The site on this target, an HTH MarR-type domain-containing protein from Phascolarctobacterium, posed a mixed chemical problem. Its largely helical surface put acidic and basic side chains among tyrosines, leucines and small alanines, so a binder had to cover nonpolar patches while accommodating the charges beside them. All structures and binding effects described here came from computation, and none was measured.

Target sequence: MTHKLPIDAIKTLLIACHEAKRVVELQPPLPEGLTPGNLKVLDYIEYLERTAQPPKVSDIADLLQVTRPGITRLVGELQAINVIEKFSDEQDKRIVRLRMTDAGRKIHAYYIEQYHGWLATQLTDISEADINTTAATIAKLYQTMSTHKPALQGHAPTIRKRKEKNND

Starting nanobody (VHH): EVQLVESGGGLVQPGGSLRLSCAASGFTISGYRMAWFRQAPGKEREFVAESRSGGSPNYGASVVGRFTMSRDDSKNTVYLQMNSLRAEDTAVYYCAARFGFLYGGGFAYWGQGTLVTVSS

The two are predicted to dock like this:
């Protein structure tokens, strides 16, 4: 039916994406040693422990779409603060898996479960359908922008800086 | 219209096998994490398997080693091969999809389910 969105709707969408970054920055401050990056890894380890089995580093790298060296660093950070530990797979001792420590479970409960629980009580006028539509729209936008280059006409306009100093 | 349609359910004896299919329409599965869930009567919905394009599937503890999930992105379809079936596997099996960037969030699309009965 409608295949071309009005330009004002495109502006709305892109401005909303910018505002979403500010929303993410409102998350609670984290204690020393914990970063948004390594907390995400801890959350993923909890997810896999609960739904499948304790993951290998390669499982985490694949599912988070992060390089193996990047995941190894984040795992090392979590080990250094004693929130995860490595252990050998019982059936294949060459396989190293990751699990949360008791301290890691407390961190996850406080910074993930309680915070998400609190936020859920605050979002009384947002439906699950709204959330699903929002995520779908972001996914479609990301897919399009990451796989297609803009077909802009002509050369990009030249931008010149003004002279900063006057001889006045 | 987005739809996920499961098929292949039925009655099977313990120790038997079934292969479930889930055909997607209205979107392309290549950008999505596709999953299987199941719900037995009177029980909570249980995670069975999940796979993203190009990744190895992960499985629920109760089915690992017995079930194999696969996907054919060119046919917009996912499959669940269920081997060594047990009475406890009796449930309605659901196909679900979530966006590829969601590693722990909810699922945006759900099928209506296909019944698998394992009678002892």
């Amino acid at each position: 039916m409608t295949h071309k969105l009005p330009i004002d709707a495109i502006k709305t969408l892109l401005i909303a994406c910018h505002e979403a970054k500010r929303v993410v920055e409102l998350q609670p401050p984290l204690p020393e040693g914990l970063t948004p990056g390594n907390l995400k890894v801890l959350d993923y380890i909890e997810y896999l422990e609960r739904t499948a089995q304790p993951p290998k580093v390669s499982d985490i790298a694949d599912l988070l779409q992060v390089t193996r060296p990047g995941i190894t660093r984040l795992v090392g950070e979590l080990q250094a603060i004693n929130v995860i530990e490595k252990f050998s797979d019982e059936q294949d001792k060459r396989i190293v898996r990751l699990r949360m420590t008791d301290a890691g479970r407390k961190i996850h409960a406080y910074y993930i479960e309680q915070y998400h629980g609190w936020l859920a009580t605050q979002l009384t006028d947002i439906s699950e359908a709204d959330i699903n539509t929002t995520a779908a729209t972001i996914a479609k936008l990301y897919q399009t922008m990451s796989t297609h280059k803009p077909a802009l006409q002509g050369h990009a306009p030249t931008i010149r800086k003004r002279k900063e100093k006057n001889n006045d | 219209e987005v739809q996920l349609v499961e098929s292949g359910g039925g009655l099977v004896q313990p120790g038997g096998s079934l292969r479930l299919s889930c055909a997607a329409s209205g979107f392309t599965i290549s950008g999505y994490r596709m999953a299987w869930f199941r719900q037995a009567p009177g029980k909570e919905r249980e995670f069975v398997a999940e796979s993203r394009s190009g990744g190895s599937p992960n499985y629920g503890a109760s089915v690992v080693g017995r079930f194999t999930m696969s996907r054919d992105d060119s046919k917009n379809t996912v499959y669940l091969q269920m081997n060594s079936l047990r009475a406890e596997d009796t449930a309605v099996y659901y196909c679900a999809a979530r966006f590829g960037f969601l590693y722990g969030g909810g699922f945006a699309y759900w099928g209506q389910g296909t019944l698998v009965t394992v009678s002892s």

Residues are numbered sequentially along each chain, without an antibody numbering scheme. Mutations always refer to the binder, and each trial was compared with the template, the best design up to that point.

At the start, binder CDR3 laid Phe99 and Phe101 over the target's alanines around position 135, set Tyr103 against target Lys40, Tyr44 and Leu64, and hydrogen-bonded through Arg98 to target Tyr47. Binder Arg33 and Arg52 bonded to the target backbone, while framework Phe47 rested on target Thr51.

## Trial 1

The pair p.Arg52Tyr + p.Phe99Asp was predicted to be severely damaging. In CDR2, Arg52 had bonded to the backbone of target Asp62 and leaned on Gln65; in CDR3, Phe99 had covered target Ala135, Ala136 and Ala139. The variant could not be placed reliably. A carboxylate facing methyl groups was a plausible liability, though its effect was not isolated.

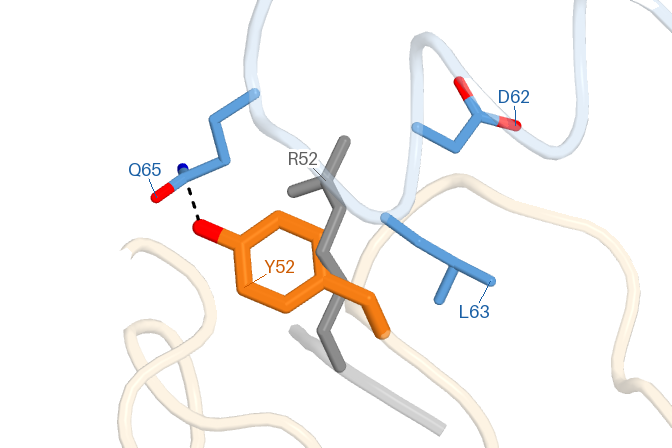
Binder p.Arg52Tyr near target Asp62, Leu63 and Gln65, with the old side chain gray, the new one orange and target residues blue. Only one of the repeated predictions is pictured each time, with dashes for its possible hydrogen bonds; some don't hold up in repeat predictions, and the text doesn't count them.

## Trial 2

With p.Arg98Asn + p.Ala108Thr, the nanobody was less likely to bind, by the model. Arg98 had hydrogen-bonded to target Tyr47, while Ala108, also in CDR3, only grazed target Asn132. The shorter asparagine may not have reached the tyrosine, but no dependable pose emerged to show this.

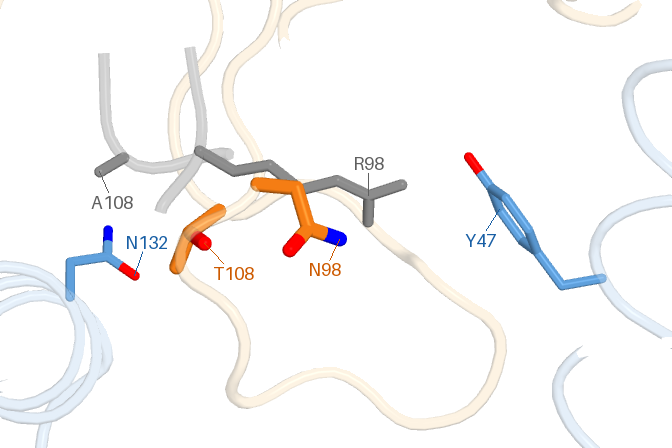
Binder p.Arg98Asn + p.Ala108Thr with target Tyr47 and Asn132.

## Trial 3

The CDR3 mutations p.Arg98Tyr + p.Gly100Asn + p.Tyr103Gly were predicted to destabilize the complex greatly. They removed the arginine that bonded to target Tyr47, enlarged a glycine near target Gln65, and deleted the ring lying against target Lys40, Tyr44 and Leu64. The binding mode became uncertain, perhaps because glycine left that broad patch uncovered.

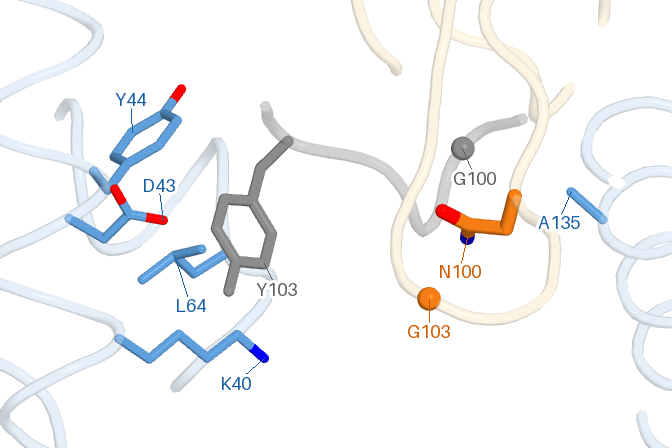
Binder p.Gly100Asn + p.Tyr103Gly, laid onto the earlier pose, with target Lys40, Asp43, Tyr44, Leu64 and Ala135.

## Trial 4

Together, p.Ser56Arg + p.Phe99Leu + p.Ala108Val were predicted to diminish binding. Binder Ser56 in CDR2 and Ala108 had only brushed target Asp62 and Asn132, respectively, whereas Phe99 had covered the target's alanine patch. Leucine kept that position nonpolar but altered its shape. With no trustworthy pose, the loss could not be assigned to one mutation.

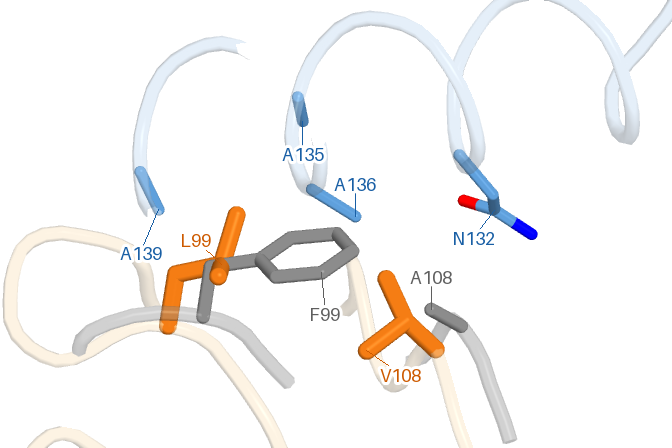
Binder p.Phe99Leu + p.Ala108Val with target Asn132, Ala135, Ala136 and Ala139.

## Trial 5

The combination p.Gly31His + p.Asn58Gly + p.Gly100Phe was predicted to be harmful. Gly31 in CDR1 had no lasting contact, Asn58 in CDR2 skimmed target Leu48 and Ala52, and Gly100 skimmed target Gln65. These faint contacts did not explain the result, and the new pose was unresolved. Exchanging glycines may have altered the loop shapes.

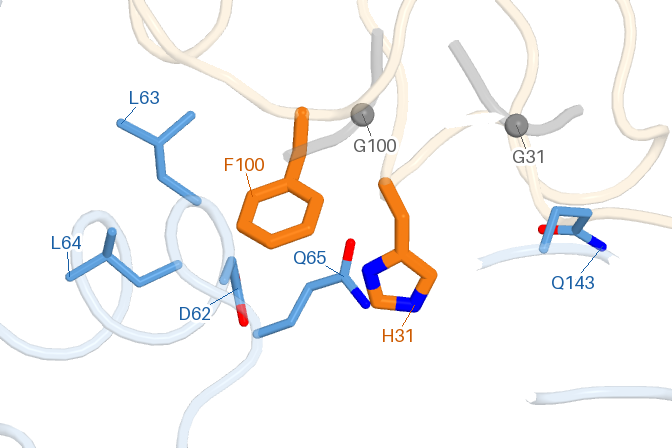
Binder p.Gly31His + p.Gly100Phe with target Asp62, Leu63, Leu64, Gln65 and Gln143.

## Trial 6

In CDR3, p.Tyr103Trp + p.Gly104Asn was predicted to boost binding. Trp103 kept the tyrosine's contacts with target Lys40, Tyr44 and Leu64, using a larger ring. Where Gly104 had hardly reached target Tyr47, Asn104 lay against it and hydrogen-bonded to target Asp43. The backbone of binder Ser56 also gained a bond to target Asp62.

An indole suits a patch of aromatic and aliphatic surfaces, and an amide can donate to a carboxylate, so both mutations may have contributed. This variant became the template.

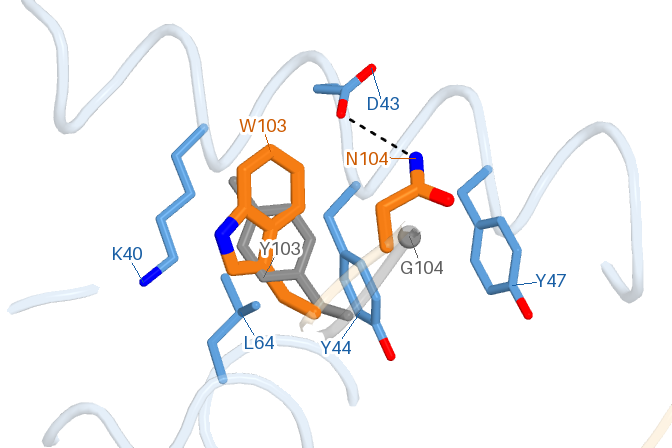
Binder p.Tyr103Trp + p.Gly104Asn with target Lys40, Asp43, Tyr44, Tyr47 and Leu64.

## Trial 7

The set p.Arg52Ile + p.Ser56Arg + p.Phe99Pro was predicted to be advantageous. Ile52 stayed against target Gln65 but surrendered the arginine's hydrogen bond and salt bridge to target Asp62. Arg56 replaced the serine's backbone bond with salt bridges to target Asp59 and Asp62, despite the like charge of target Lys56 nearby. Pro99 met target Ala139, where Phe99 had been covering Ala135 and Ala136, and binder Ala108 settled against target Asn132.

The positive charge had in effect moved to where it could reach both aspartates. Arg56 had also appeared in the unfavorable trial 4, so its value probably depended on the accompanying residues. All three mutations were carried forward.

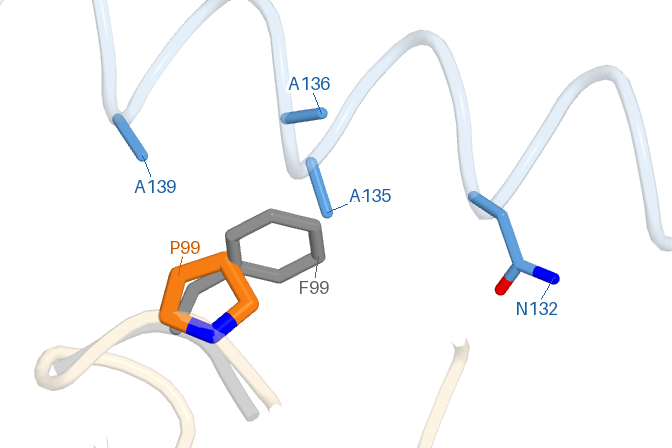
Binder p.Phe99Pro with target Asn132, Ala135, Ala136 and Ala139.

## Trial 8

Introducing p.Arg33Phe + p.Ile52Thr made binding much less likely, by the model. Arg33 in CDR1 had donated a hydrogen bond to the backbone of target Leu63, which phenylalanine cannot do. Threonine offered less nonpolar surface than the isoleucine that had rested on target Gln65. Either could have mattered, and no convincing pose remained.

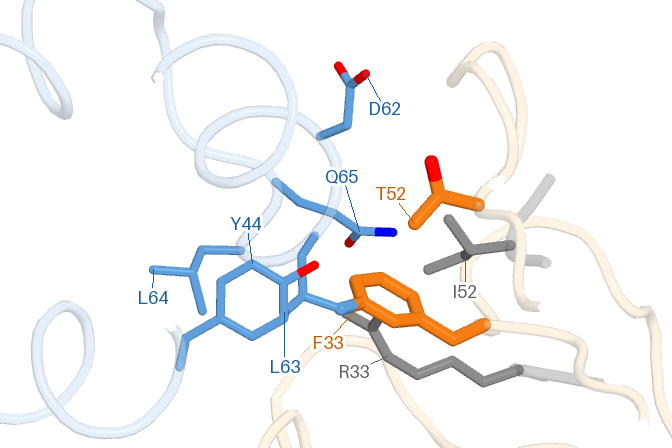
Binder p.Arg33Phe + p.Ile52Thr with target Tyr44, Asp62, Leu63, Leu64 and Gln65.

## Trial 9

The mutations p.Arg56Ser + p.Trp103Tyr + p.Asn104Pro were predicted to be very harmful. They withdrew the charge paired with target Asp59 and Asp62, shrank the ring beside target Tyr44, and removed the amide bonded to target Asp43. Proline has no hydrogen-bond donor, so both acidic regions probably lost partners, although the variant's placement was uncertain.

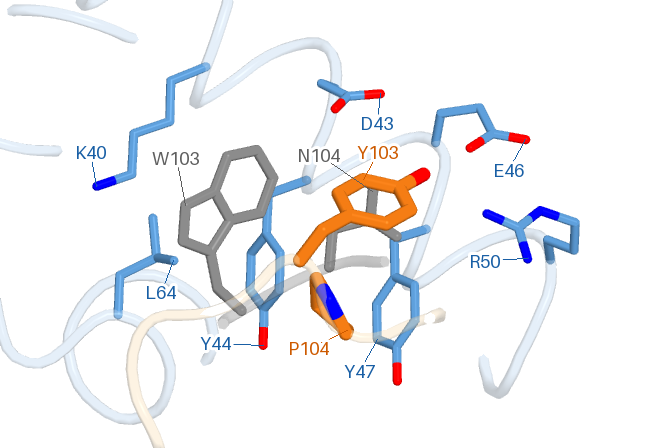
Binder p.Trp103Tyr + p.Asn104Pro, laid onto the earlier pose, with target Lys40, Asp43, Tyr44, Glu46, Tyr47 and Arg50.

## Trial 10

For p.Ser53Asp + p.Pro99Asp, the prediction was sharply diminished binding. Ser53 in CDR2 had lightly touched target Gln65, and Pro99 had sat against target Ala139. No reliable complex was obtained. As in trial 1, aspartate at binder position 99 accompanied a large loss, consistent with the cost of stripping water from a charge beside alanines.

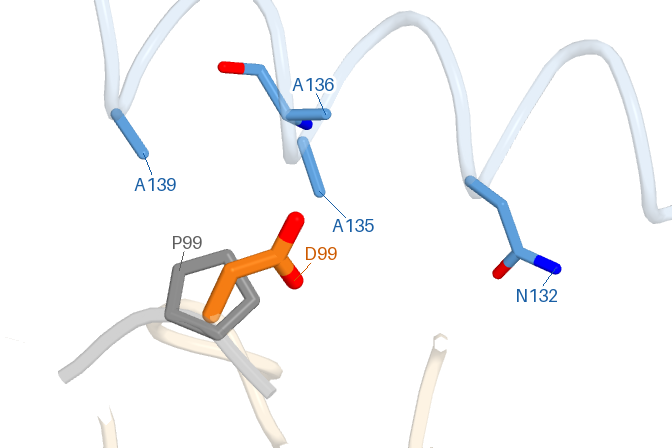
Binder p.Pro99Asp, laid onto the earlier pose, with target Asn132, Ala135, Ala136 and Ala139.

## Trial 11

Combined, p.Arg33Trp + p.Glu50Tyr + p.Leu102Val were predicted to be highly damaging. Trp33 traded the arginine's bond to the target Leu63 backbone for contact with target Tyr47, Leu48 and Leu63. In CDR2, Tyr50 gave up the glutamate's bond to target Tyr47, instead meeting target Leu48 and Ala52 and bonding to Asp59. Val102 in CDR3 pressed more closely on target Ala135.

The pose shifted, separating binder Phe47, Ile52 and Asn58 from target Thr51, Gln65 and Leu63, respectively. The bulky rings may have displaced the binder, and the new contacts apparently did not compensate.

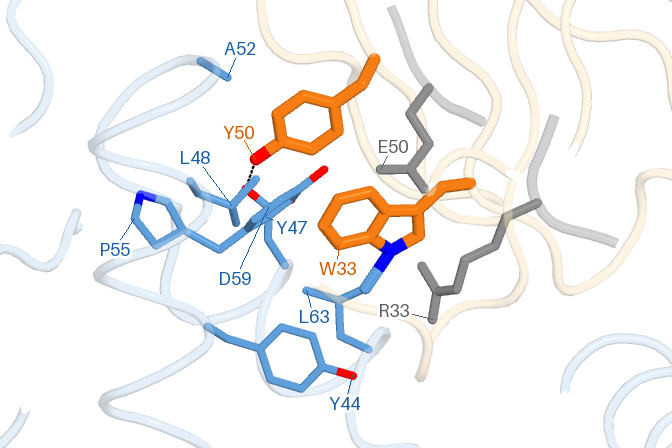
Binder p.Arg33Trp + p.Glu50Tyr with target Tyr44, Tyr47, Leu48, Ala52, Asp59 and Leu63.

## Trial 12

The pair p.Tyr59Leu + p.Gly106Pro was predicted to stabilize the complex. Leu59 in CDR2 only grazed target Ala52, where tyrosine had grazed Thr51 as well, and CDR3 position 106 made no persistent contact before or after. The gains lay elsewhere: binder Glu50 and Arg98 closed against target Tyr47, and Trp103 hydrogen-bonded to target Asp43.

The effect therefore seemed indirect, possibly through proline restricting CDR3, though the mutations were not separated. Both entered the template.

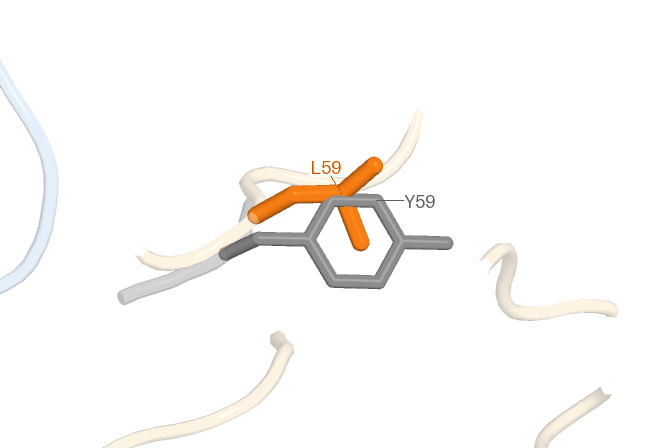
Binder p.Tyr59Leu, with no target residue close enough to be drawn.

## Trial 13

With p.Leu59Tyr + p.Phe101Ala, the complex was predicted to be strongly destabilized. The first mutation restored a tyrosine at the margin of the interface. The second removed the CDR3 ring spanning target Ala135, Ile138 and Ala139. Alanine probably could not fill that hydrophobic space, but no firm pose was available to confirm it.

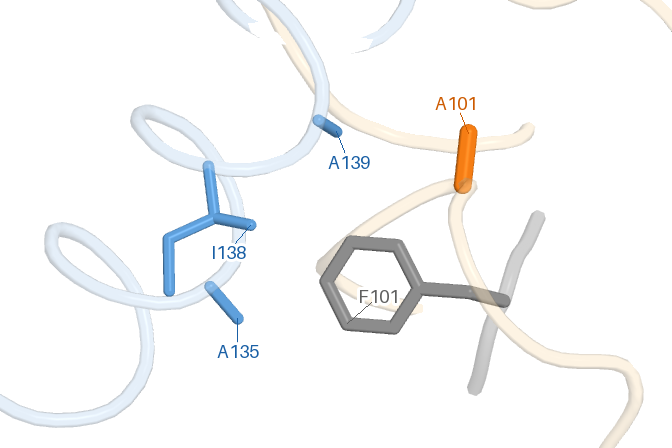
Binder p.Phe101Ala with target Ala135, Ile138 and Ala139.

## Trial 14

The reversions p.Trp103Tyr + p.Asn104Gly were predicted to diminish binding greatly. Tyr103 retained the tryptophan's contacts, including the bond to target Asp43. Asn104, however, had by now been bonding to target Asp43 (side chain and backbone), Glu46 and Arg50, and lying against Tyr47; glycine kept only a faint touch on Tyr47. Binder Glu50 and Ala108 also lost close contacts.

This pointed to the amide as the larger loss, since it can both donate and accept hydrogen bonds among mixed charges.

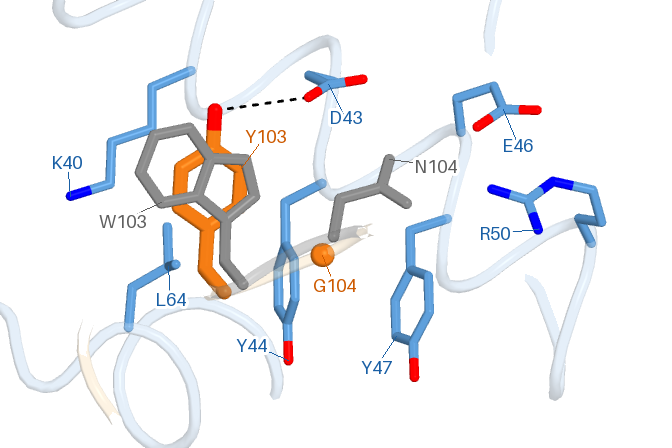
Binder p.Trp103Tyr + p.Asn104Gly with target Lys40, Asp43, Tyr44, Glu46, Tyr47 and Arg50.

## Trial 15

Making p.Ile52Arg + p.Asn104Gly left the nanobody far less likely to bind, by the model. Ile52 had contacted target Gln65, and Asn104 had held the polar network around target Asp43. The pose was indeterminate. Losing the amide again was a plausible cause, although Arg52 may also have crowded or repelled binder Arg56.

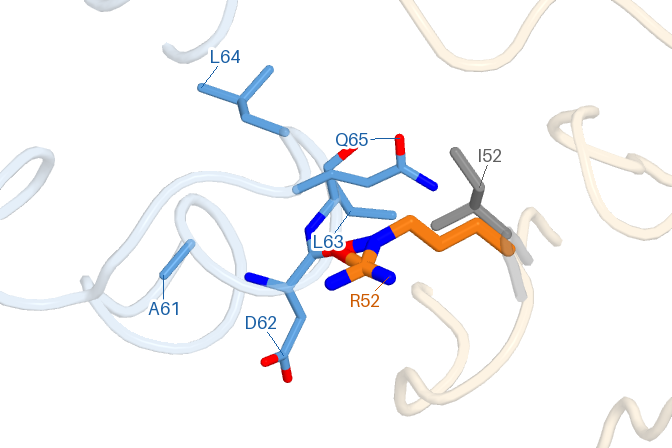
Binder p.Ile52Arg with target Ala61, Asp62, Leu63, Leu64 and Gln65.

## Trial 16

Together, p.Arg56Ser + p.Pro99Phe were predicted to be markedly harmful. Ser56 merely brushed target Asp62 and Leu63, without the arginine's salt bridges. Phe99 added target Ala136 to the proline's contacts with Ala135 and Ala139, yet binder Asn104 lost its bonds to target Glu46 and the Asp43 backbone, and binder Glu50 loosened from target Tyr47. Wider alanine coverage apparently could not offset these losses.

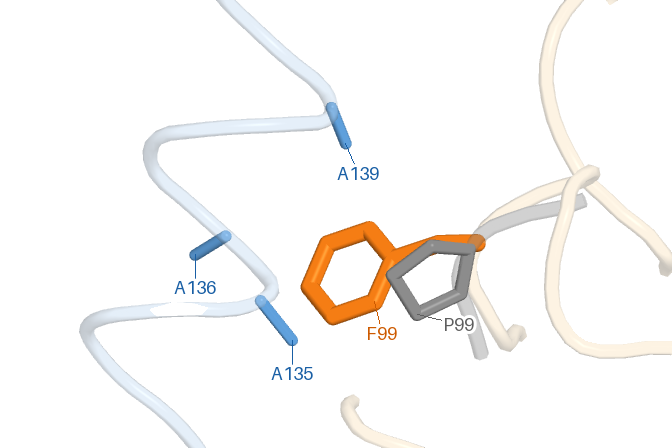
Binder p.Pro99Phe with target Ala135, Ala136 and Ala139.

## Trial 17

The set p.Arg56Tyr + p.Arg98Val + p.Ala108Ser was predicted to be deeply damaging. The binder adopted a different pose. Tyr56 lay against target Gln53 instead of pairing with the aspartates, Val98 lost the arginine's hold on target Tyr47, and Ser108 left target Asn132 to skim Ala136, Ala139 and Lys140. The two arginines may have helped fix the binder's orientation.

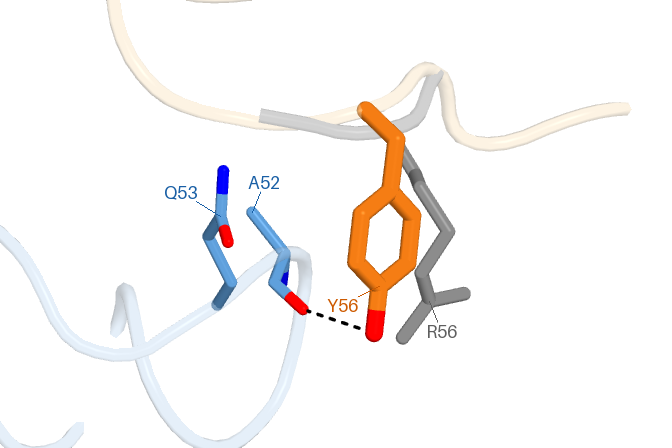
Binder p.Arg56Tyr with target Ala52 and Gln53, the old binder laid onto the new pose.

## Trial 18

The mutations p.Ile52Thr + p.Leu59Tyr + p.Trp103Phe were predicted to destabilize the complex substantially. Thr52 touched target Gln65 only lightly, and position 59 stayed peripheral. Phe103 still covered target Lys40, Tyr44 and Leu64 but had no donor for Asp43. Binder Glu50 and Arg98 loosened from target Tyr47, Asn104 lost its bond to the target Asp43 backbone, and Arg56 approached the like charge of target Arg68. Several weakened contacts probably added up.

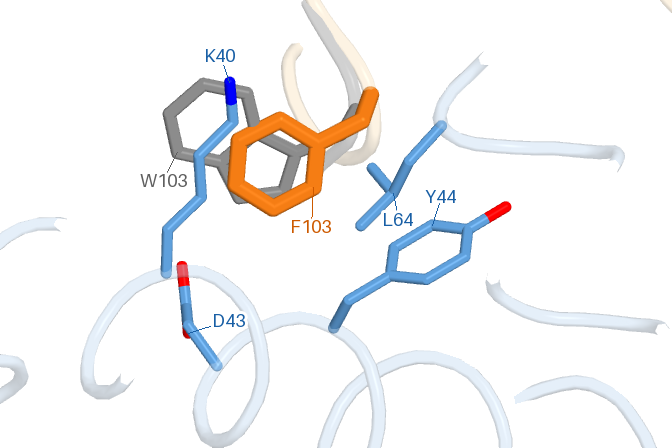
Binder p.Trp103Phe with target Lys40, Asp43, Tyr44 and Leu64.

## What the predictions favored

The best design was the template from trial 12, carrying p.Arg52Ile + p.Ser56Arg + p.Tyr59Leu + p.Phe99Pro + p.Tyr103Trp + p.Gly104Asn + p.Gly106Pro. It was predicted to bind far better than the start, with a confidently modelled interface.

Final sequence: EVQLVESGGGLVQPGGSLRLSCAASGFTISGYRMAWFRQAPGKEREFVAESISGGRPNLGASVVGRFTMSRDDSKNTVYLQMNSLRAEDTAVYYCAARPGFLWNGPFAYWGQGTLVTVSS

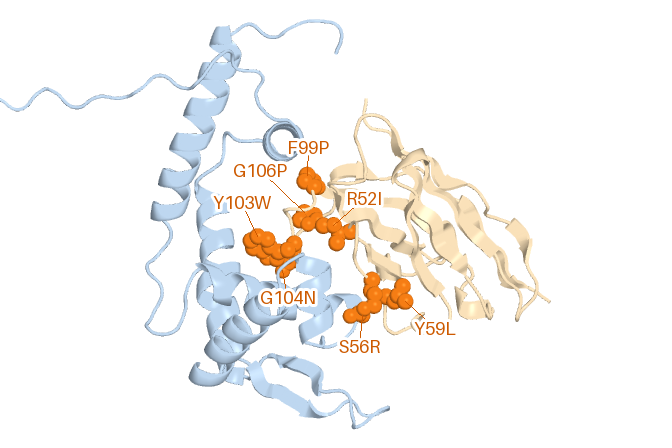
The final complex, with the target pale blue, the binder pale orange and side chains differing from the start as orange spheres.

Because mutations always came in groups, individual preferences remained inferences. In CDR3, the predictions favored a large aromatic with a donor at position 103, covering target Lys40, Tyr44 and Leu64 and bonding to Asp43. Beside it, they favored an amide at 104 for target Asp43, Glu46 and Arg50. The target's hydrophobic patch around Ala135 suited compact Pro99 next to aromatic Phe101.

Elsewhere, they favored binder Arg56 facing target Asp59 and Asp62, with nonpolar Ile52 against target Gln65. Binder Arg33 supplied a donor to the target Leu63 backbone, while binder Glu50 and Arg98 held target Tyr47. Binder Leu59 and Pro106 seemed to offer indirect support.

The predictions argued against acidic residues facing the alanine patch, bulky rings replacing binder Arg33 or Glu50, trimming the side chains at 101, 103 or 104, and giving up the arginines at 56 and 98.